Tuning a minibinder against a DUF2961 domain-containing protein

The target is a DUF2961 domain-containing protein from Chloroflexota.

Target sequence: MSPARKDYTPSVRPRARREQGQRRLTPNYPDPSEVKHLWVSEGYQNTAPHALVTPSTGRRLRVIRVRVHQLAADGHHFCEVYFGGSVNIGARPGKAVDYLRIPNLGTGETRTWGRGAGPLGEKNEPLSYRFTAAPSTSHKFIIEYTEER

Starting binder sequence: DELEDRFLEPRQVFYEDPTPENPHYVDIIIKIVKYRLKKREKATDDPEVLRSIKRTRRLIREYEEEQAQ

In silico complex, binder last:
């Protein structure tokens, strides 16, 4: 019997703790071995939307982690990551996955979610990106995700 | 459970980010944060999460008031 501070600390009440068994309306979480990893270098030098990951037919993407790394010095950049084809994430915040700041020759901030907690796209909906100013170099994207029904 | 969700804890974006020359960056982050706070508020009754949401909304309001001056 060693709850870490839950039951006797008034400021930490575990009301939202996971119940035993499956919760109502909670989707089945995939086996950890079903996590997919994508490492891709993207050389587009424009601000158009581009797909990073297209799910298998009938599936939805659940994002676990997104990283973007600048591959040669080009100053800092900003990268929208979102679900769908051609969306300014400010106009469609419900489609946003992340808005990454990428330092010169560096790695943009990594966002990680728990396996079943990350943003979920719609059926057949790709994970896409868009730079807000045209880069002059390639960037490496590192994506961890699952595909859910 | 979502302590790694930067959009729910935006203090770093508002005050500690090293590249302030893109004012649209912060505005877009604020739109995303407001959306996610609303969704999270509807999905929880955990008092600690609700307190965090209120605190984040206060930080956003303070930032927006600062920019209006």
């Amino acid at each position: 019997m060693s709850p870490a501070r839950k039951d006797y600390t008034p400021s930490v009440r575990p009301r939202a703790r996971r119940e035993q068994g499956q919760r109502r309306l909670t989707p089945n979480y995939p086996d950890p071995s079903e996590v997919k990893h994508l490492w891709v270098s993207e050389g587009y030098q424009n601000t158009a939307p581009h797909a990073l990951v297209t799910p298998s037919t009938g599936r939805r993407l659940r994002v676990i982690r997104v990283r973007v790394h600048q591959l040669a010095a080009d100053g800092h950049h900003f990268c929208e990551v979102y679900f769908g084809g051609s969306v300014n994430i400010g106009a469609r915040p419900g489609k946003a996955v992340d808005y990454l700041r990428i330092p010169n020759l560096g790695t943009g901030e990594t966002r990680t979610w728990g396996r079943g907690a990350g943003p979920l796209g719609e059926k057949n909906e790709p994970l896409s990106y868009r730079f807000t100013a045209a880069p002059s170099t390639s960037h490496k994207f590192i994506i961890e995700y699952t595909e859910e029904r | 459970d979502e302590l790694e969700d930067r959009f729910l804890e935006p203090r770093q974006v508002f005050y500690e980010d090293p590249t302030p020359e893109n004012p649209h960056y912060v505005d877009i982050i604020i739109k995303i944060v407001k959306y996610r706070l609303k969704k999270r508020e509807k999905a929880t009754d955990d008092p600690e999460v609700l307190r965090s949401i209120k605190r984040t909304r206060r930080l956003i309001r303070e930032y927006e008031e600062e920019q209006a001056q």

Nothing here was measured at the bench: all structures and effects on binding are computational predictions.

The first design, Arg36Tyr, probably sinks below the starting binder in affinity. Arg36, on the binder's second helix, hydrogen-bonds to the backbone of target Ala96 and Val97, and with tyrosine the model finds no reliable way to dock the binder. A rigid phenol is presumably a poor substitute for a long, flexible side chain tipped with hydrogen-bond donors. The starting binder remains the parent sequence.

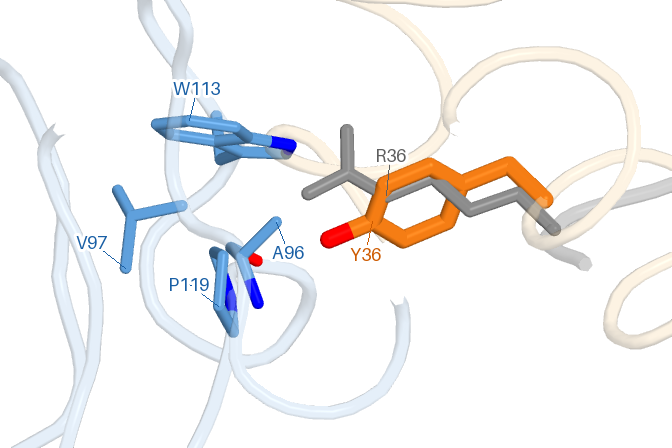
Arg36Tyr, overlaid on the earlier pose near Ala96 and Val97, with the old side chain gray, the new one orange and target residues blue. Throughout, dashed lines are the polar contacts of just the one model drawn; the text counts only contacts that most of the models share.

With Lys31Arg, the takeaway is that predicted binding holds steady. The binder shifts a little or more in its seat, but arginine rests against target Gly90 just as lysine does. One long, positive side chain seems as good as the other beside this loop, and Lys31 stays.

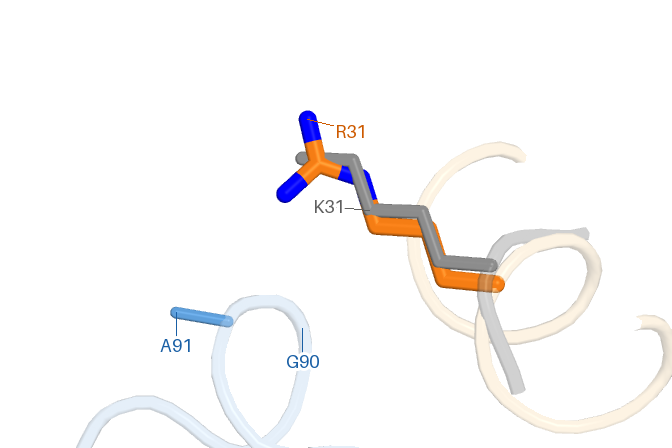
Lys31Arg beside target Gly90 and Ala91.

When Asn22Phe is introduced, predicted binding improves greatly. Near the start of the second helix, Asn22 lies against target Phe78, yet the new phenylalanine has no consistent partner. Instead the binder repositions. Its Arg6 forms a salt bridge with target Asp98, Val13 meets Arg101, and Asp17 hydrogen-bonds to His76, while Tyr25 gives up a hydrogen bond to the Tyr99 backbone and Ile32 leaves Ile89. The gain may come from the new seating as a whole, and this design becomes the parent sequence.

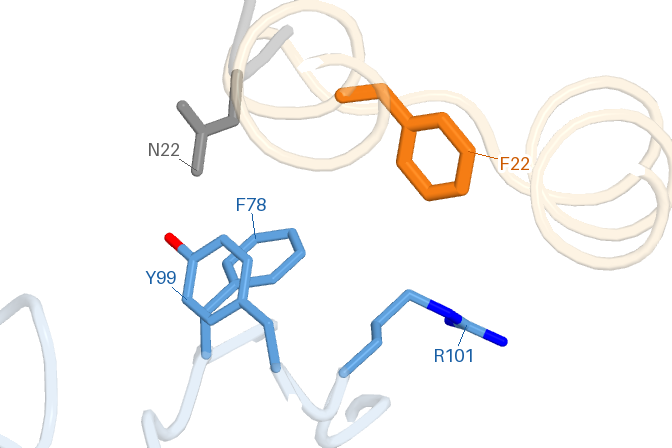
Asn22Phe with target Phe78, Tyr99 and Arg101.

The effect of Tyr35Lys is a large drop in predicted binding. The binder's Tyr35 lies over Pro93 and Gly94 in a helical stretch of the target, and the lysine variant cannot be placed with any certainty. Proline and glycine offer a flat surface well suited to an aromatic ring, which a slender, charged chain probably cannot cover. Tyr35 is kept.

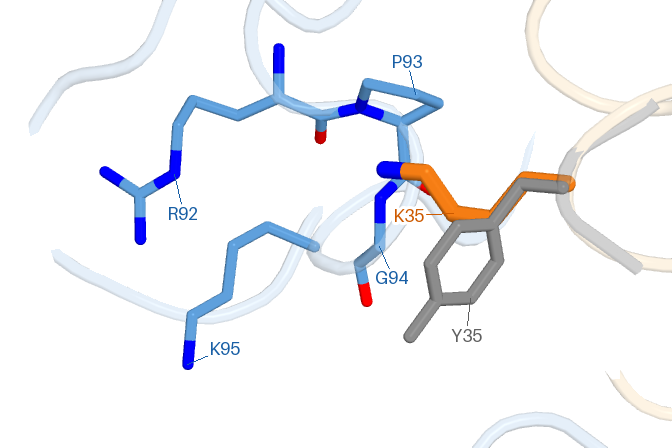
Tyr35Lys, overlaid on the earlier pose near target Pro93 and Gly94.

For Pro10Ala, computed affinity is improved over the parent sequence. Neither residue at this position in the first helix makes lasting contact with the target. Elsewhere, binder Phe22 settles onto target Phe78, while Asp17 loses its links to His76 and Arg101, and His24 comes away from Tyr99. Proline interrupts helical hydrogen bonding, so alanine may give a more regular helix that presents its neighbours better. The change is carried forward.

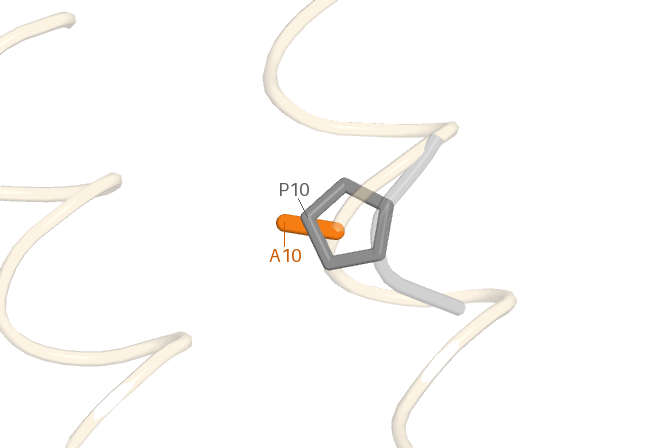
Pro10Ala, with no target residue near enough to be drawn.

Carrying Ile29Arg, the binder is predicted to form a much weaker interaction than the parent sequence does. Ile29, in the second helix, presses against target Tyr99. Arginine trades that for a salt bridge with Asp98, but also brings its charge close to target Arg111. The binder's Arg6 meanwhile loses its hydrogen bond to the Tyr99 backbone and its packing against Arg111. The new ion pair apparently cannot pay for lost hydrophobic contact and crowded positive charge, so Ile29 stays.

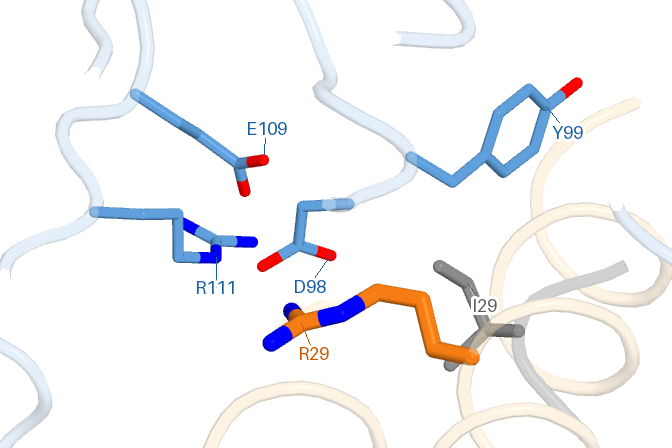
Ile29Arg among target Asp98, Tyr99, Glu109 and Arg111.

The Arg6Glu variant's affinity probably falls below that of the parent sequence. From the first helix, Arg6 forms salt bridges with target Asp98 and Glu109 and hydrogen-bonds to the Tyr99 backbone, despite lying against the like-charged Arg111. Glutamate loses all this and faces the negative Asp98. The binder moves: its Glu2 now touches Arg111, but Glu9 loses its salt bridge to that residue and Tyr25 its hydrogen bond to Glu109. The acidic residues seem to dictate the preferred charge here, and Arg6 is retained.

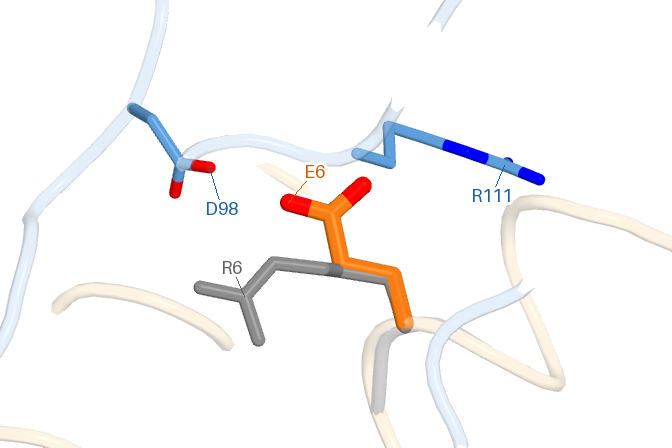
Arg6Glu near target Asp98 and Arg111, with the old binder overlaid on the new pose.

Glu21Asp comes down to no real difference in predicted binding. At the start of the second helix, glutamate only grazes target Phe78, whereas the shorter aspartate sits against it. A carboxylate has little to offer the face of an aromatic ring, which may be why the closer contact earns nothing. The parent sequence keeps Glu21.

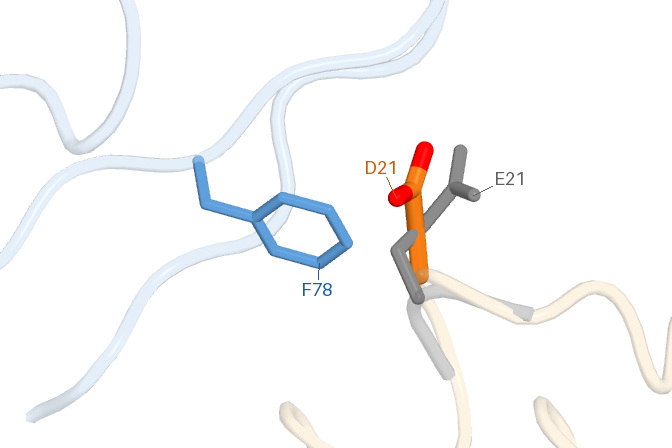
Glu21Asp next to target Phe78.

When Lys31His goes into the parent sequence, predicted binding declines. Histidine keeps the contact lysine has with target Gly90, hydrogen-bonds to its backbone and also reaches Pro93, so the contacts do not explain the loss. Since arginine is tolerated, length, flexibility or positive charge may be what counts. The change is dropped.

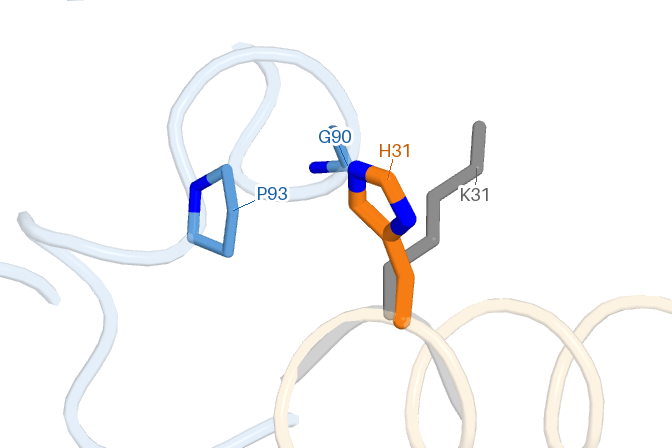
Lys31His against target Gly90 and Pro93.

Val13Trp leaves modelled binding comparable to the parent sequence. Both side chains reach from the first helix to target Arg101, and with tryptophan the binder's His24 returns to Tyr99. An indole can stack well with arginine, but here the extra surface brings no evident benefit, and Val13 stays.

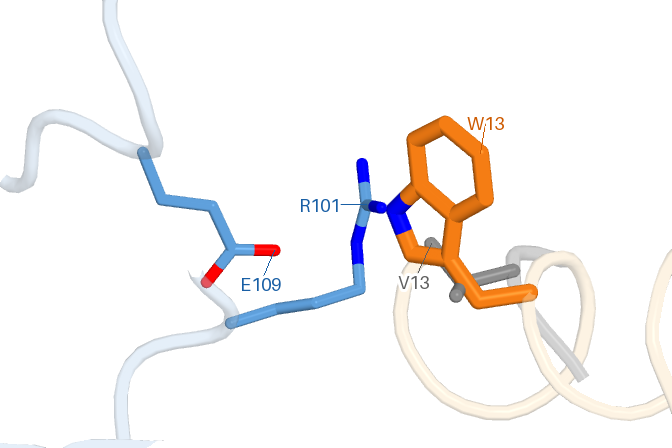
Val13Trp near target Arg101 and Glu109.

With Ile28Val, computed affinity is retained. Valine, one methylene smaller, still reaches from the second helix to target Ile89 and Tyr99. This hydrophobic patch seems content with either branched side chain, and the parent sequence is unchanged.

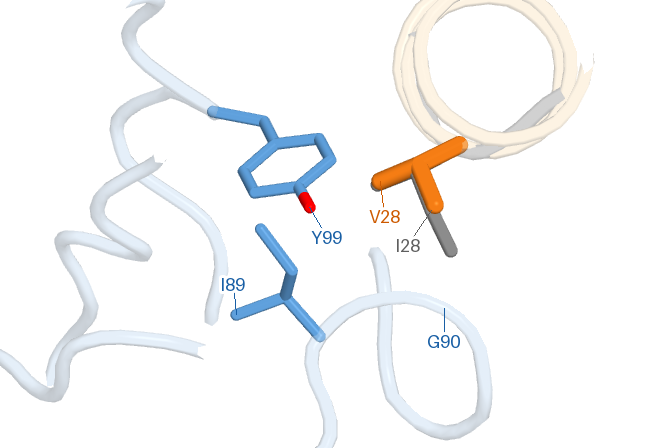
Ile28Val with target Ile89, Gly90 and Tyr99.

Carrying Pro23Glu, the binder is expected to hold the target more strongly than the parent sequence does. Position 23, early in the second helix, has no stable contact with the target before or after. The neighbouring His24 regains target Tyr99, but it does so with Val13Trp too, to no advantage, so that is unlikely to be the whole story. Glutamate suits the amino-terminal end of a helix and may let the backbone relax. This design becomes the parent sequence.

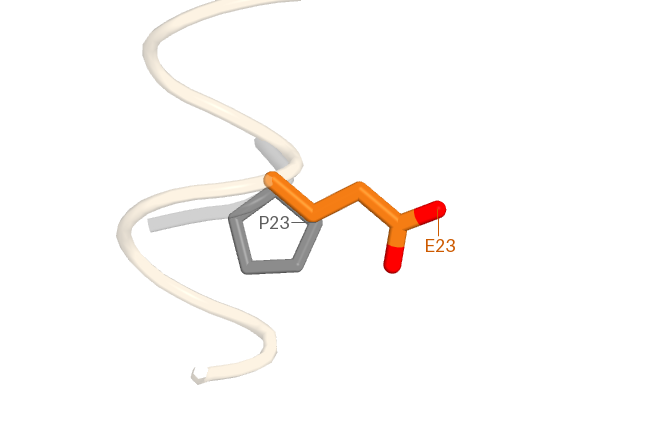
Pro23Glu, with no target residue within drawing range.

The Ile32Trp variant's affinity probably drops far below that of the parent sequence. Binder Ile32 fits against target Ala96 and Asp98. Tryptophan keeps both and adds Pro93, but Arg36, a helical turn away, loses its hydrogen bond to the Val97 backbone. The ring is likely too bulky, disturbing a neighbour that matters more than the added surface. Ile32 is kept.

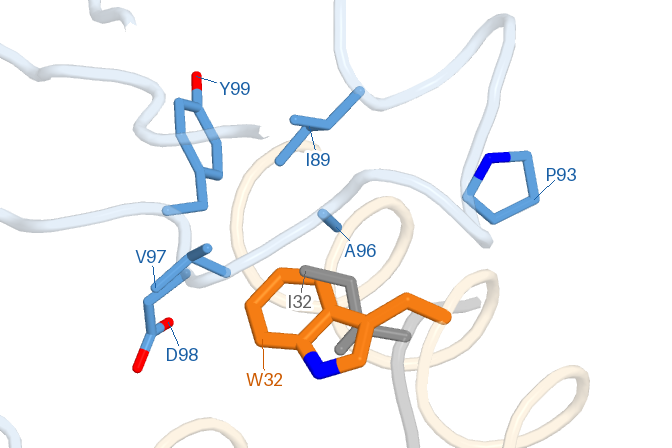
Ile32Trp among target Pro93, Ala96, Val97 and Asp98.

The verdict on Val13Ala is that predicted binding stays level. Even alanine still touches target Arg101. With small, medium and large side chains all faring alike, size seems to matter little at this binder position, and valine remains.

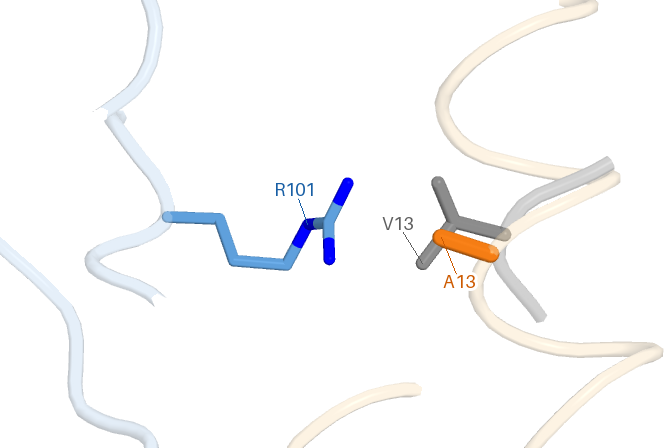
Val13Ala beside target Arg101.

When Arg36Ile is introduced, predicted binding declines sharply. The binder's hydrogen bonds to the backbone of target Ala96 and Val97 disappear, and isoleucine, short and without a donor in its side chain, finds nothing lasting in their place. Together with the tyrosine result, this suggests the site needs both the reach and the hydrogen bonding of arginine. Arg36 stays.

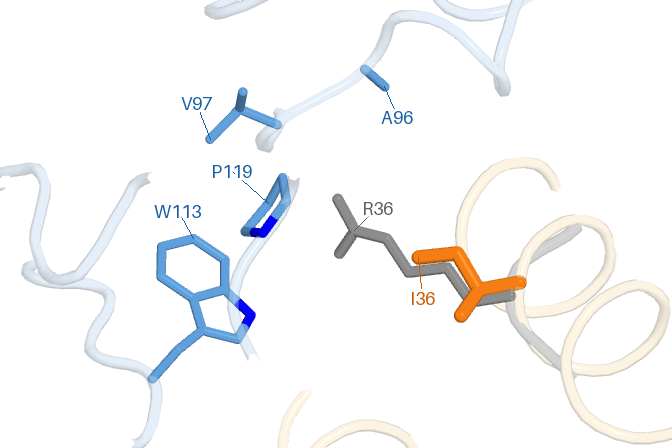
Arg36Ile near target Ala96 and Val97.

Glu2Tyr has no appreciable effect on modelled binding. At the tip of the first helix, glutamate and tyrosine alike only brush target Trp113. The position is probably too peripheral for a ring to stack usefully, and the change is not adopted.

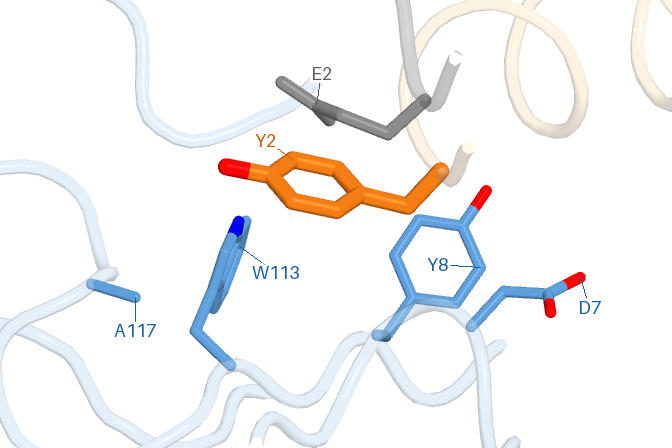
Glu2Tyr with target Asp7, Tyr8, Trp113 and Ala117.

For Phe22Val, predicted affinity is about that of the parent sequence. By now binder Phe22 nestles against target His76, Phe78 and Arg101, whereas valine just skims the latter two. Binder Arg6 and Tyr25 also lose their links to target Glu109. The contacts do not explain why this costs so little, but perhaps replacing asparagine with something hydrophobic matters more than the ring itself. Phe22 is retained.

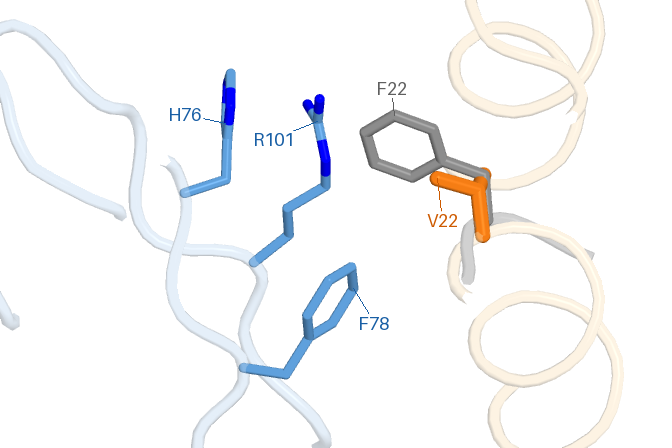
Phe22Val near target His76, Phe78 and Arg101.

The best design overall is Pro10Ala/Asn22Phe/Pro23Glu, which has a confidently modelled interface and is predicted to bind far better than the starting binder.

Final binder sequence: DELEDRFLEARQVFYEDPTPEFEHYVDIIIKIVKYRLKKREKATDDPEVLRSIKRTRRLIREYEEEQAQ

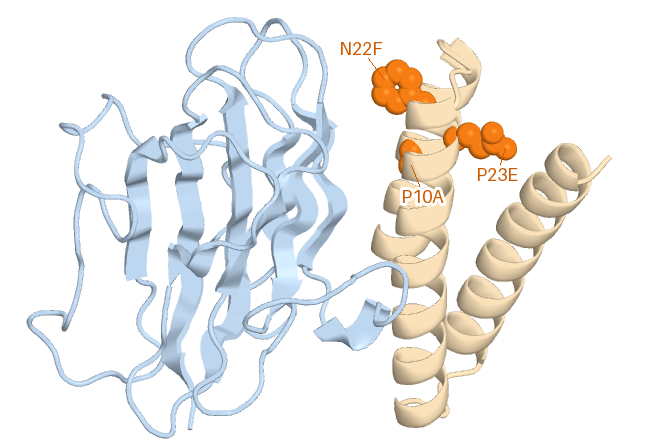
The final complex, with the target pale blue, the binder pale orange and the side chains of Pro10Ala/Asn22Phe/Pro23Glu as orange spheres.

Against this target, the predictions favor a binder whose second helix lays a closely fitted, largely hydrophobic face across the target's strands and adjoining residues. That means a branched aliphatic at 28 for target Ile89 and Tyr99, isoleucine at 29 for Tyr99 and at 32 for Ala96, and tyrosine at 35 over Pro93 and Gly94. Binder Tyr25 also lies across Phe78, Tyr99 and Arg101, though it is never varied. Near Phe78, position 22 appears to prefer a hydrophobic residue, with phenylalanine and valine doing about equally well in the final background.

The favored polar anchors are binder Arg36, for the backbone of target Ala96 and Val97, and binder Arg6, for Asp98 and Glu109, with lysine or arginine at 31 beside Gly90. Away from the contacts, the predictions prefer alanine at 10 and glutamate at 23 to proline, while positions 2, 13 and 21 tolerate the changes tried. They argue against positive charge at 29 or 35, an acid at 6, histidine at 31, a bulky ring at 32 and giving up Arg36. An added contact is no guarantee of better predicted binding, least of all when it dislodges one of those arginine anchors.